Engineer: The target is a DUF2867 domain-containing protein from Nocardia: MPTYELVEIPERAALARSSGTDWDYIDSYEIALPPGAPIDPRKWTRKIFFGNPFPDRECDEREHVTADVLAVLDFVVSVLVDDGTVTITSLVKYRNRWGRRYFAVVRPFHRRLVPWMLARAARSFAR

The starting design is an antibody Fv: VH: EVQLLESGGGLVQPGGSLRLSCAASGFTFSSYRMSWVRQAPGKGLEWVSSIYRRDGSTYYADSVKGRFTISRDNSKNTLYLQMNSLRAEDTAVYYCAREPRRRPRSPDDEPVWGQGTTVTVSS VL: QAVLTQPASLSASPGASASLTCTLRSGISVRLYSIYWYQQKPGSPPQYLLRYYSDSYKQQGSGVPSRFSGSKDASANAGILLISGLQSEDEADYYCMIQDRGALVFGGGTKLTVL

This is the structural model for those sequences.
């Protein structure tokens, strides 16, 4: 079973780092790139999320950024395939106190679900 | 014990060339990003160049692009800096550095610096 | 425009605390970077002190006294090195650094004087 790790935002996640400045919540989860797995970050996004559920914002050869603006918060998701690893980064900005309350409820589930989806995607590509 | 030992510094005329070496020991050299950082007399620290471990990507400060080339030989545990078209403003102590590697549930690998080698560019 | 800005000098009394700041330029967020701190005494190479990303992701350098600590002031977009219980041996130059997009970026350094 592939082992994920909670990490700092990757230094070469340039698209995520330029996507905004006033984030209220940040996390990153990293996993080793399985032998033979794709290096296209869009393929990783589709595998992790069972499709592409969020609007594309930006993509280069290593990093795919999706983002959305919801009623109470804004978020960015970055998938970076770089240096033998795949890293998913989530950036959240609360639009108001309701966004803060909403994300406080969501956060425990997010912290369990996102790394599980990353690990599942890695297992799927390792077959 | 982790060690970095720079060599190859010296006195050189403007327009000349010099090759710095950094011998690494006590760690798995091929697993780390490596960099050169310099310090001119009486001045602050200035990053010069970095080289990545796997894809060999290289990065350079604007002040040295096109003149300096960073390279590594993982079989010899050695980092190099080839400096061409040297200028008086390149006069500095040059440090070899192992960049930190993150380890979220274990102590991070610290940055490690060598003692430096002095390059003097003067007529 | 400098990416990292440090005051050129700071003075403090023995036994007091000194708070050294490292301010990131507008357009980048201190929350997204580990801030590395180095101490340098005259005639010596820089010595690693500590790194601070968050309270969950920080590192004290080997042999560095606990009176050195890191933090961030997000409203000022700044990393902070706190030195408590100042001793005369803490008189030195202090540099902050970040890793950014393939480069190491250093601040200009702060000369700390202990009077």

How does it sit on the target?

Analyst: Its position is uncertain, as the prediction does not settle on a reliable arrangement. All structures and binding outcomes here are computed, not measured. Numbering runs sequentially along each chain, and each trial is compared with the template, meaning the best design so far.

Engineer: What does heavy Arg102Tyr do in CDR-H3?

Analyst: It ranks worse, so the starting design remains the template. An aromatic ring replaces a flexible, positive side chain, but neither version is placed reliably enough for contacts to explain the result.

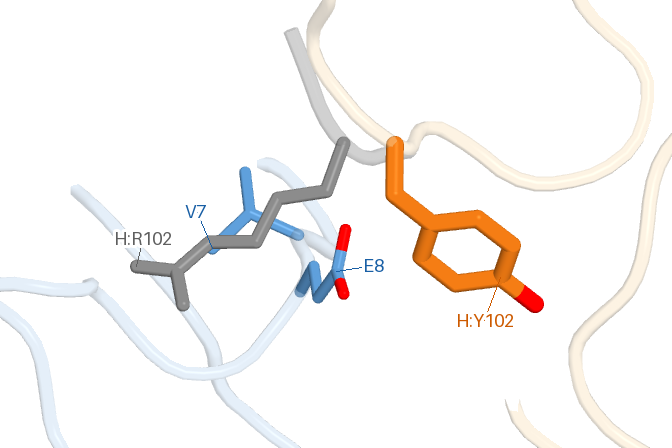
Heavy Arg102Tyr is shown with the old binder laid onto the new pose, the old side chain in gray, the new one in orange, and target Val7 and Glu8 in blue. Only one of the repeated predictions is pictured each time, with dashes for its possible hydrogen bonds; a bond that most other predictions lack is treated as absent in the text.

Engineer: And heavy Ser57Trp, in CDR-H2?

Analyst: It is predicted to be deleterious and is dropped. Tryptophan is much bulkier than serine, though with the binding mode unresolved I cannot point to a clash.

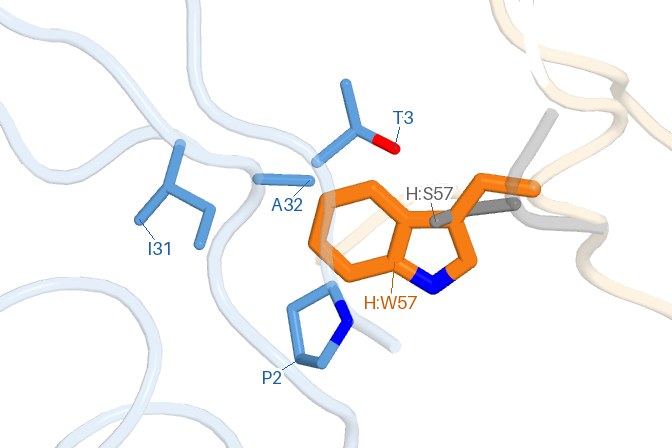
Heavy Ser57Trp appears with target Pro2, Thr3, Ile31 and Ala32, with the old binder laid onto the new pose.

Engineer: What about light Gly27Ala, in CDR-L1?

Analyst: It is predicted to be neutral. Adding a methyl group leaves the antibody's placement uncertain, and the template keeps glycine.

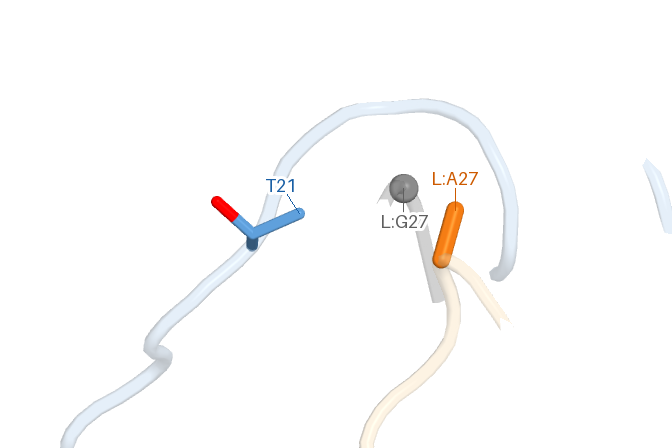
Light Gly27Ala is shown with target Thr21.

Engineer: How do heavy Arg54Tyr in CDR-H2 and heavy Pro104Tyr in CDR-H3 fare together?

Analyst: They rank about the same as the template and are not kept. This variant does have a defined pose: heavy Tyr54 rests against target Asp83 and Gly84, its backbone hydrogen-bonding to Asp83, while heavy Tyr104 touches and hydrogen-bonds to target Glu8. Plausible contacts alone do not guarantee a better ranking.

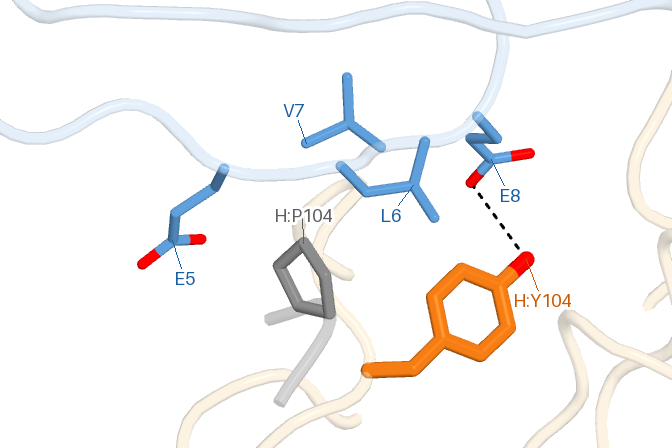
Heavy Pro104Tyr is shown with target Glu5, Leu6, Val7 and Glu8.

Engineer: Back in CDR-L1, what does light Gly27Leu do?

Analyst: Predicted affinity is essentially unchanged, and the pose is unresolved. Neither a small nor a larger aliphatic side chain makes much difference here, so glycine stays.

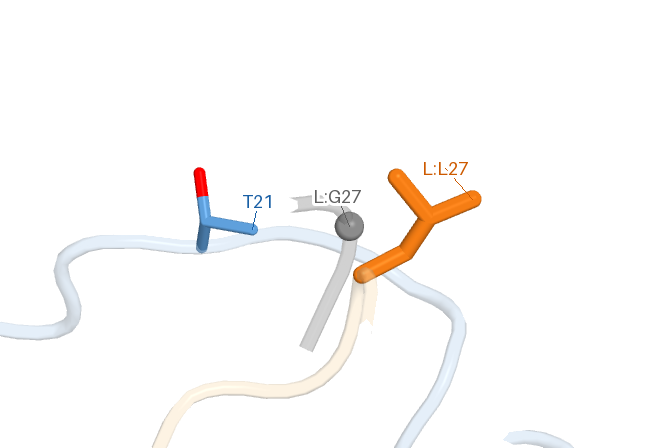
Light Gly27Leu is shown with target Thr21.

Engineer: Suppose heavy Arg54Asn comes with light Leu32Glu and Tyr33Leu in CDR-L1?

Analyst: That combination ranks worse and is set aside. It removes a positive charge, adds a negative one and loses an aromatic ring. With simultaneous replacements and no trustworthy pose, none can be singled out.

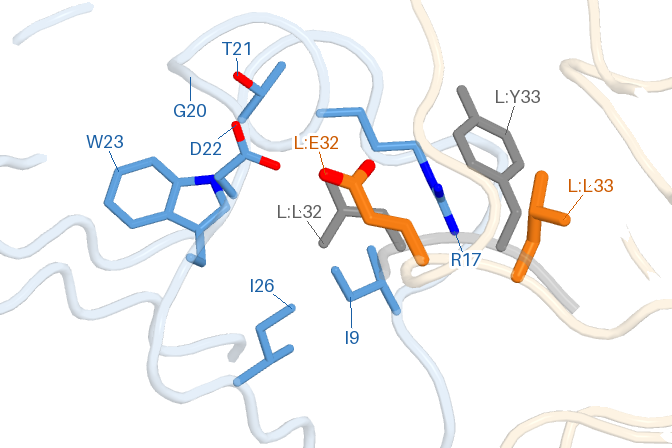
Light Leu32Glu and Tyr33Leu are shown with target residues including Ile9, Arg17, Thr21 and Trp23.

Engineer: What happens with light Arg101Lys, in CDR-L3?

Analyst: Predicted affinity increases, and this variant becomes the template. The previously uncertain complex now has a defined pose, with light Lys101 against target Ala14. Both side chains are positive, so the difference may lie in shape, with lysine's slimmer end fitting more easily than arginine's broad guanidinium group.

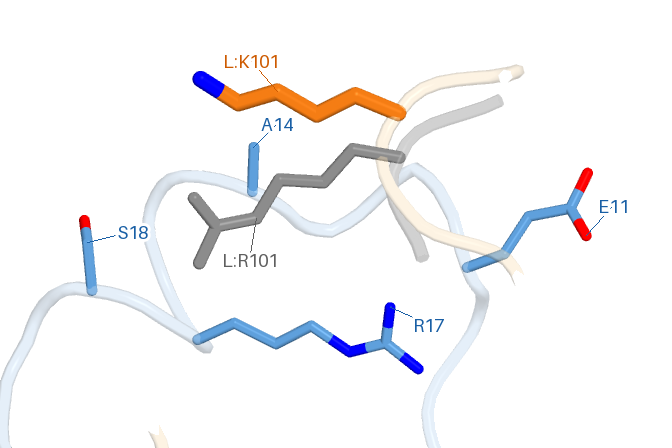
Light Arg101Lys is shown with target Glu11, Ala14, Arg17 and Ser18.

Engineer: On that template, what does heavy Arg54Val do?

Analyst: It is predicted to be strongly beneficial and is carried forward. The arginine has no consistent partner, whereas heavy Val54 nestles against target Asp83 and Gly84 and hydrogen-bonds to Asp83 through its backbone. Heavy Tyr52 gains contact with target Glu11. The backbone of heavy Asp55 also bonds to target Asp83, although their negative charges come close. I infer that a compact, branched side chain lets CDR-H2 settle against this target loop.

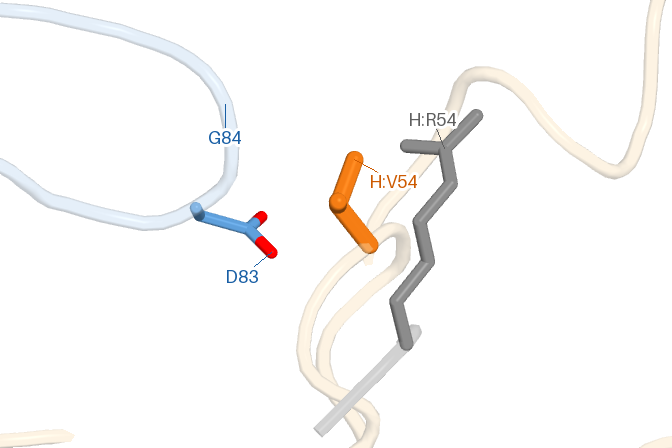
Heavy Arg54Val is shown with target Asp83 and Gly84.

Engineer: And the neighboring replacement, heavy Asp55Thr?

Analyst: It is predicted to destabilize the complex, so aspartate stays. Although heavy Asp55 lies near the like charges of target Asp82 and Asp83, it makes a salt bridge with target Arg12 and a backbone hydrogen bond to Asp83. Threonine only grazes Asp83. Heavy Tyr59 gains contact with target Arg12, but heavy Arg33 and Tyr52 lose their packing against target Glu11, and heavy Val54 loses its backbone bond. The salt bridge and the seating of the loop apparently outweigh the repulsion.

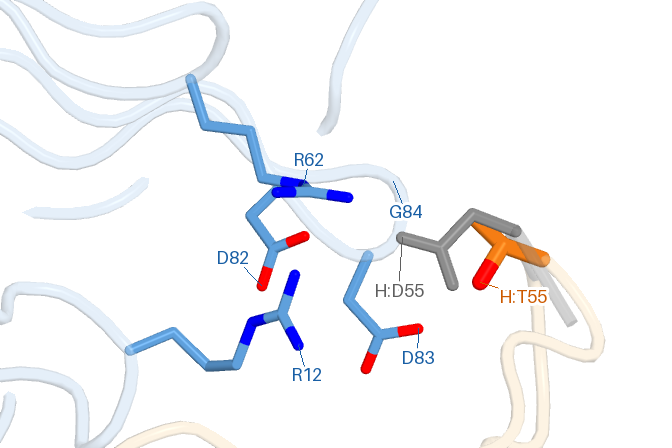
Heavy Asp55Thr is shown with target Arg12, Arg62, Asp82, Asp83 and Gly84.

Engineer: In CDR-L2, what comes of light Tyr53Phe with Ser56Glu?

Analyst: The pair is predicted to be neutral, leaving the template unchanged. Light Tyr53 touches target Glu8 and Ile9, while phenylalanine, lacking the hydroxyl, meets Ile9 and Ile26. Light Glu56 forms salt bridges with target Arg107 and Arg111, where serine has no regular contact. However, light Gln99 loses contact with target Glu11 and its backbone bond to target Arg17, and light Asp100 loses its salt bridge to that arginine. Gains in one loop may cancel losses in another.

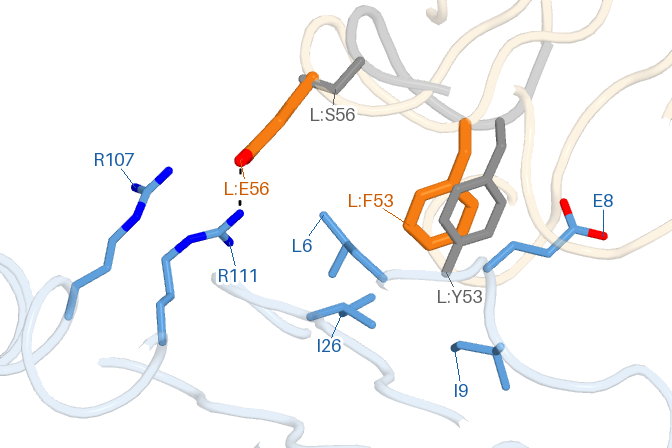
Light Tyr53Phe and Ser56Glu are shown with target Leu6, Glu8, Ile9, Ile26, Arg107 and Arg111.

Engineer: How about heavy Pro107Tyr in CDR-H3 with light Tyr57His in CDR-L2?

Analyst: This trial ranks better, and both replacements enter the template. Light His57 keeps the tyrosine's hydrogen bond to the backbone of target Leu6 and its packing against Leu6 and Val7, and also reaches Glu8. Heavy position 107 has no lasting target contact before or after. Elsewhere, heavy Arg53 gains contact with target Asp83, and heavy Asp55 pairs with target Arg62. Heavy Tyr52 loses contact with target Asp83, and heavy Val54 loses both its bond to Asp83 and its contact with Gly84. Neither replacement can take the credit alone.

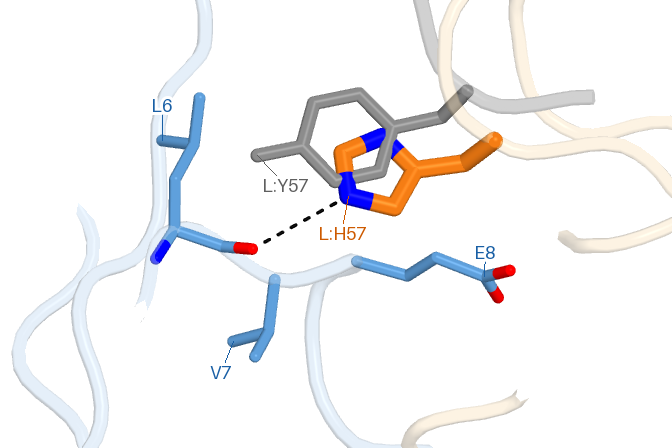
Light Tyr57His is shown with target Leu6, Val7 and Glu8.

Engineer: What if light Lys101Arg restores the starting residue?

Analyst: Predicted affinity decreases, so lysine is retained. Both residues touch target Ala14, but lysine's backbone-to-backbone hydrogen bond with target Glu11 gives way to a different bond from arginine's backbone to that residue. Heavy Arg33 also loses its packing against target Glu11, and heavy Arg102 its salt bridge with target Glu30. Arginine may shift the fit enough to disturb the heavy chain too.

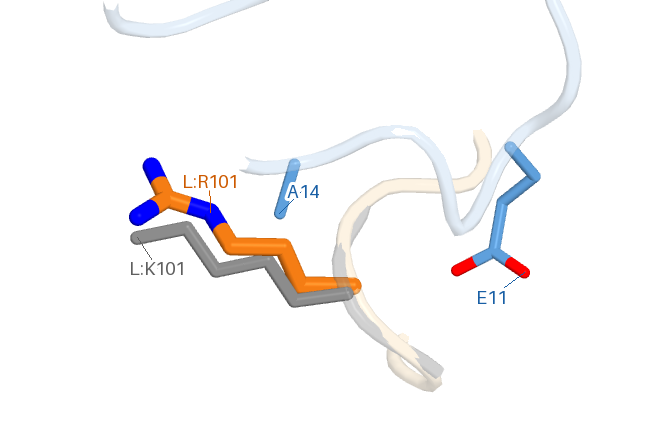
Light Lys101Arg is shown with target Glu11 and Ala14.

Engineer: What about heavy Val54Arg and Asp55Thr, together with heavy Arg105Gly in CDR-H3?

Analyst: They are predicted to be strongly deleterious, and the template stands. In the template, heavy Val54 touches target Asp83, heavy Asp55 pairs with target Arg12 and Arg62, and heavy Arg105 has no consistent partner. The variant can no longer be placed reliably. This agrees with the single trials favoring valine and aspartate, though the glycine's share is unknown.

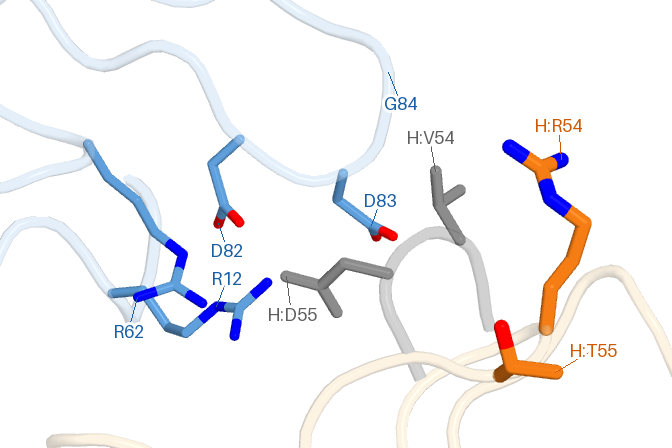
Heavy Asp55Thr and Val54Arg appear with target Arg12, Arg62, Asp82, Asp83 and Gly84, with the variant laid onto the earlier design's pose.

Engineer: And light Tyr53Phe, Ser56Glu and His57Leu together?

Analyst: They are predicted to stabilize the complex and join the template. Light Phe53 gives up tyrosine's hydrogen bond to the backbone of target Ile9 but still lies against Glu8 and Ile9. Unlike serine, light Glu56 touches target Leu6 and forms a salt bridge with target Arg111. Light Leu57 loses histidine's hydrogen bond while still covering target Leu6, Val7 and Glu8, a partly hydrophobic stretch that may suit leucine.

Target Asp83 gains packing from heavy Tyr52 and bonds from the backbones of heavy Arg53 and Val54, while light Gln99 loses contacts with target Glu11 and Arg17. The replacements at light 53 and 56 are neutral as a pair in their earlier trial, but that template differs, so leucine's effect is not isolated.

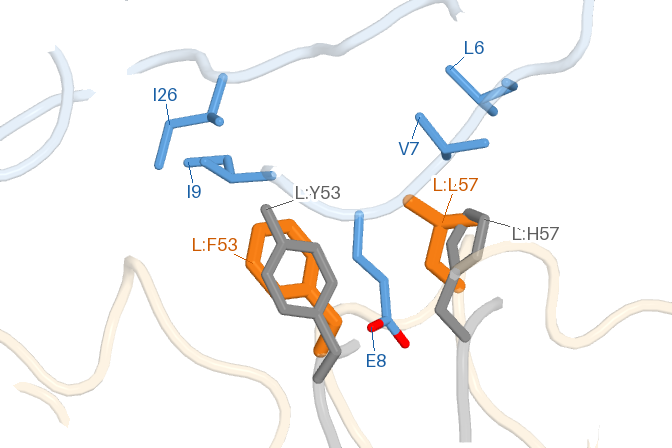
Light His57Leu and Tyr53Phe are shown with target Leu6, Val7, Glu8, Ile9 and Ile26.

Engineer: Which design ranks best overall?

Analyst: The template as it now stands: VH: EVQLLESGGGLVQPGGSLRLSCAASGFTFSSYRMSWVRQAPGKGLEWVSSIYRVDGSTYYADSVKGRFTISRDNSKNTLYLQMNSLRAEDTAVYYCAREPRRRPRSYDDEPVWGQGTTVTVSS VL: QAVLTQPASLSASPGASASLTCTLRSGISVRLYSIYWYQQKPGSPPQYLLRYFSDELKQQGSGVPSRFSGSKDASANAGILLISGLQSEDEADYYCMIQDKGALVFGGGTKLTVL

Relative to the start, it carries heavy Arg54Val and Pro107Tyr, and light Tyr53Phe, Ser56Glu, Tyr57Leu and Arg101Lys. It ranks far better, and its interface is predicted with confidence.

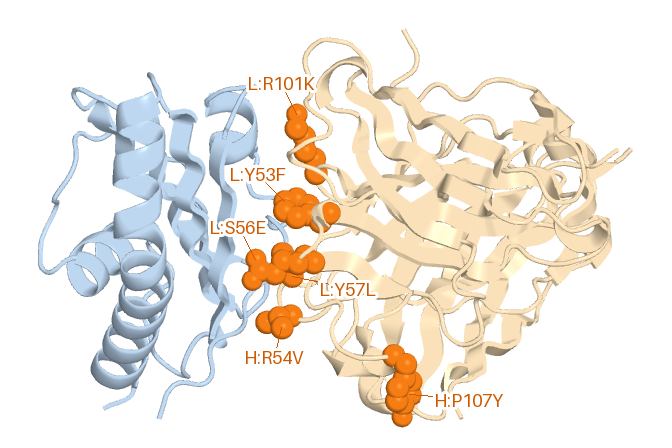
The whole final complex shows the target in pale blue, the binder in pale orange, and side chains that differ from the start as orange spheres.

Engineer: So what does this target want from a binder?

Analyst: The predictions favor a binder that holds both the target's Glu5 to Arg12 stretch and its Asp83 loop. Arginines answer the acidic residues: heavy Arg33 pairs with target Glu11, heavy Arg53 with target Asp83, heavy Arg102 with target Glu11, Glu30 and Asp82, heavy Arg105 with target Glu5, and light framework Arg51 with target Glu8. Heavy Tyr52 hydrogen-bonds to target Glu11, and heavy Ser57 and Tyr59 to target Arg12.

The clearest preferences are compact valine at heavy 54, aspartate at heavy 55 facing target Arg12, and lysine at light 101 beside target Ala14. Hydrophobic residues at light 53 and 57, with glutamate at light 56 facing target Arg111, are favored as a set. Light Leu32 and Tyr33 supply packing against target Arg17.

The predictions argue against arginine at heavy 54 or light 101 and threonine at heavy 55, and, in the starting background, against tryptophan at heavy 57 and tyrosine at heavy 102.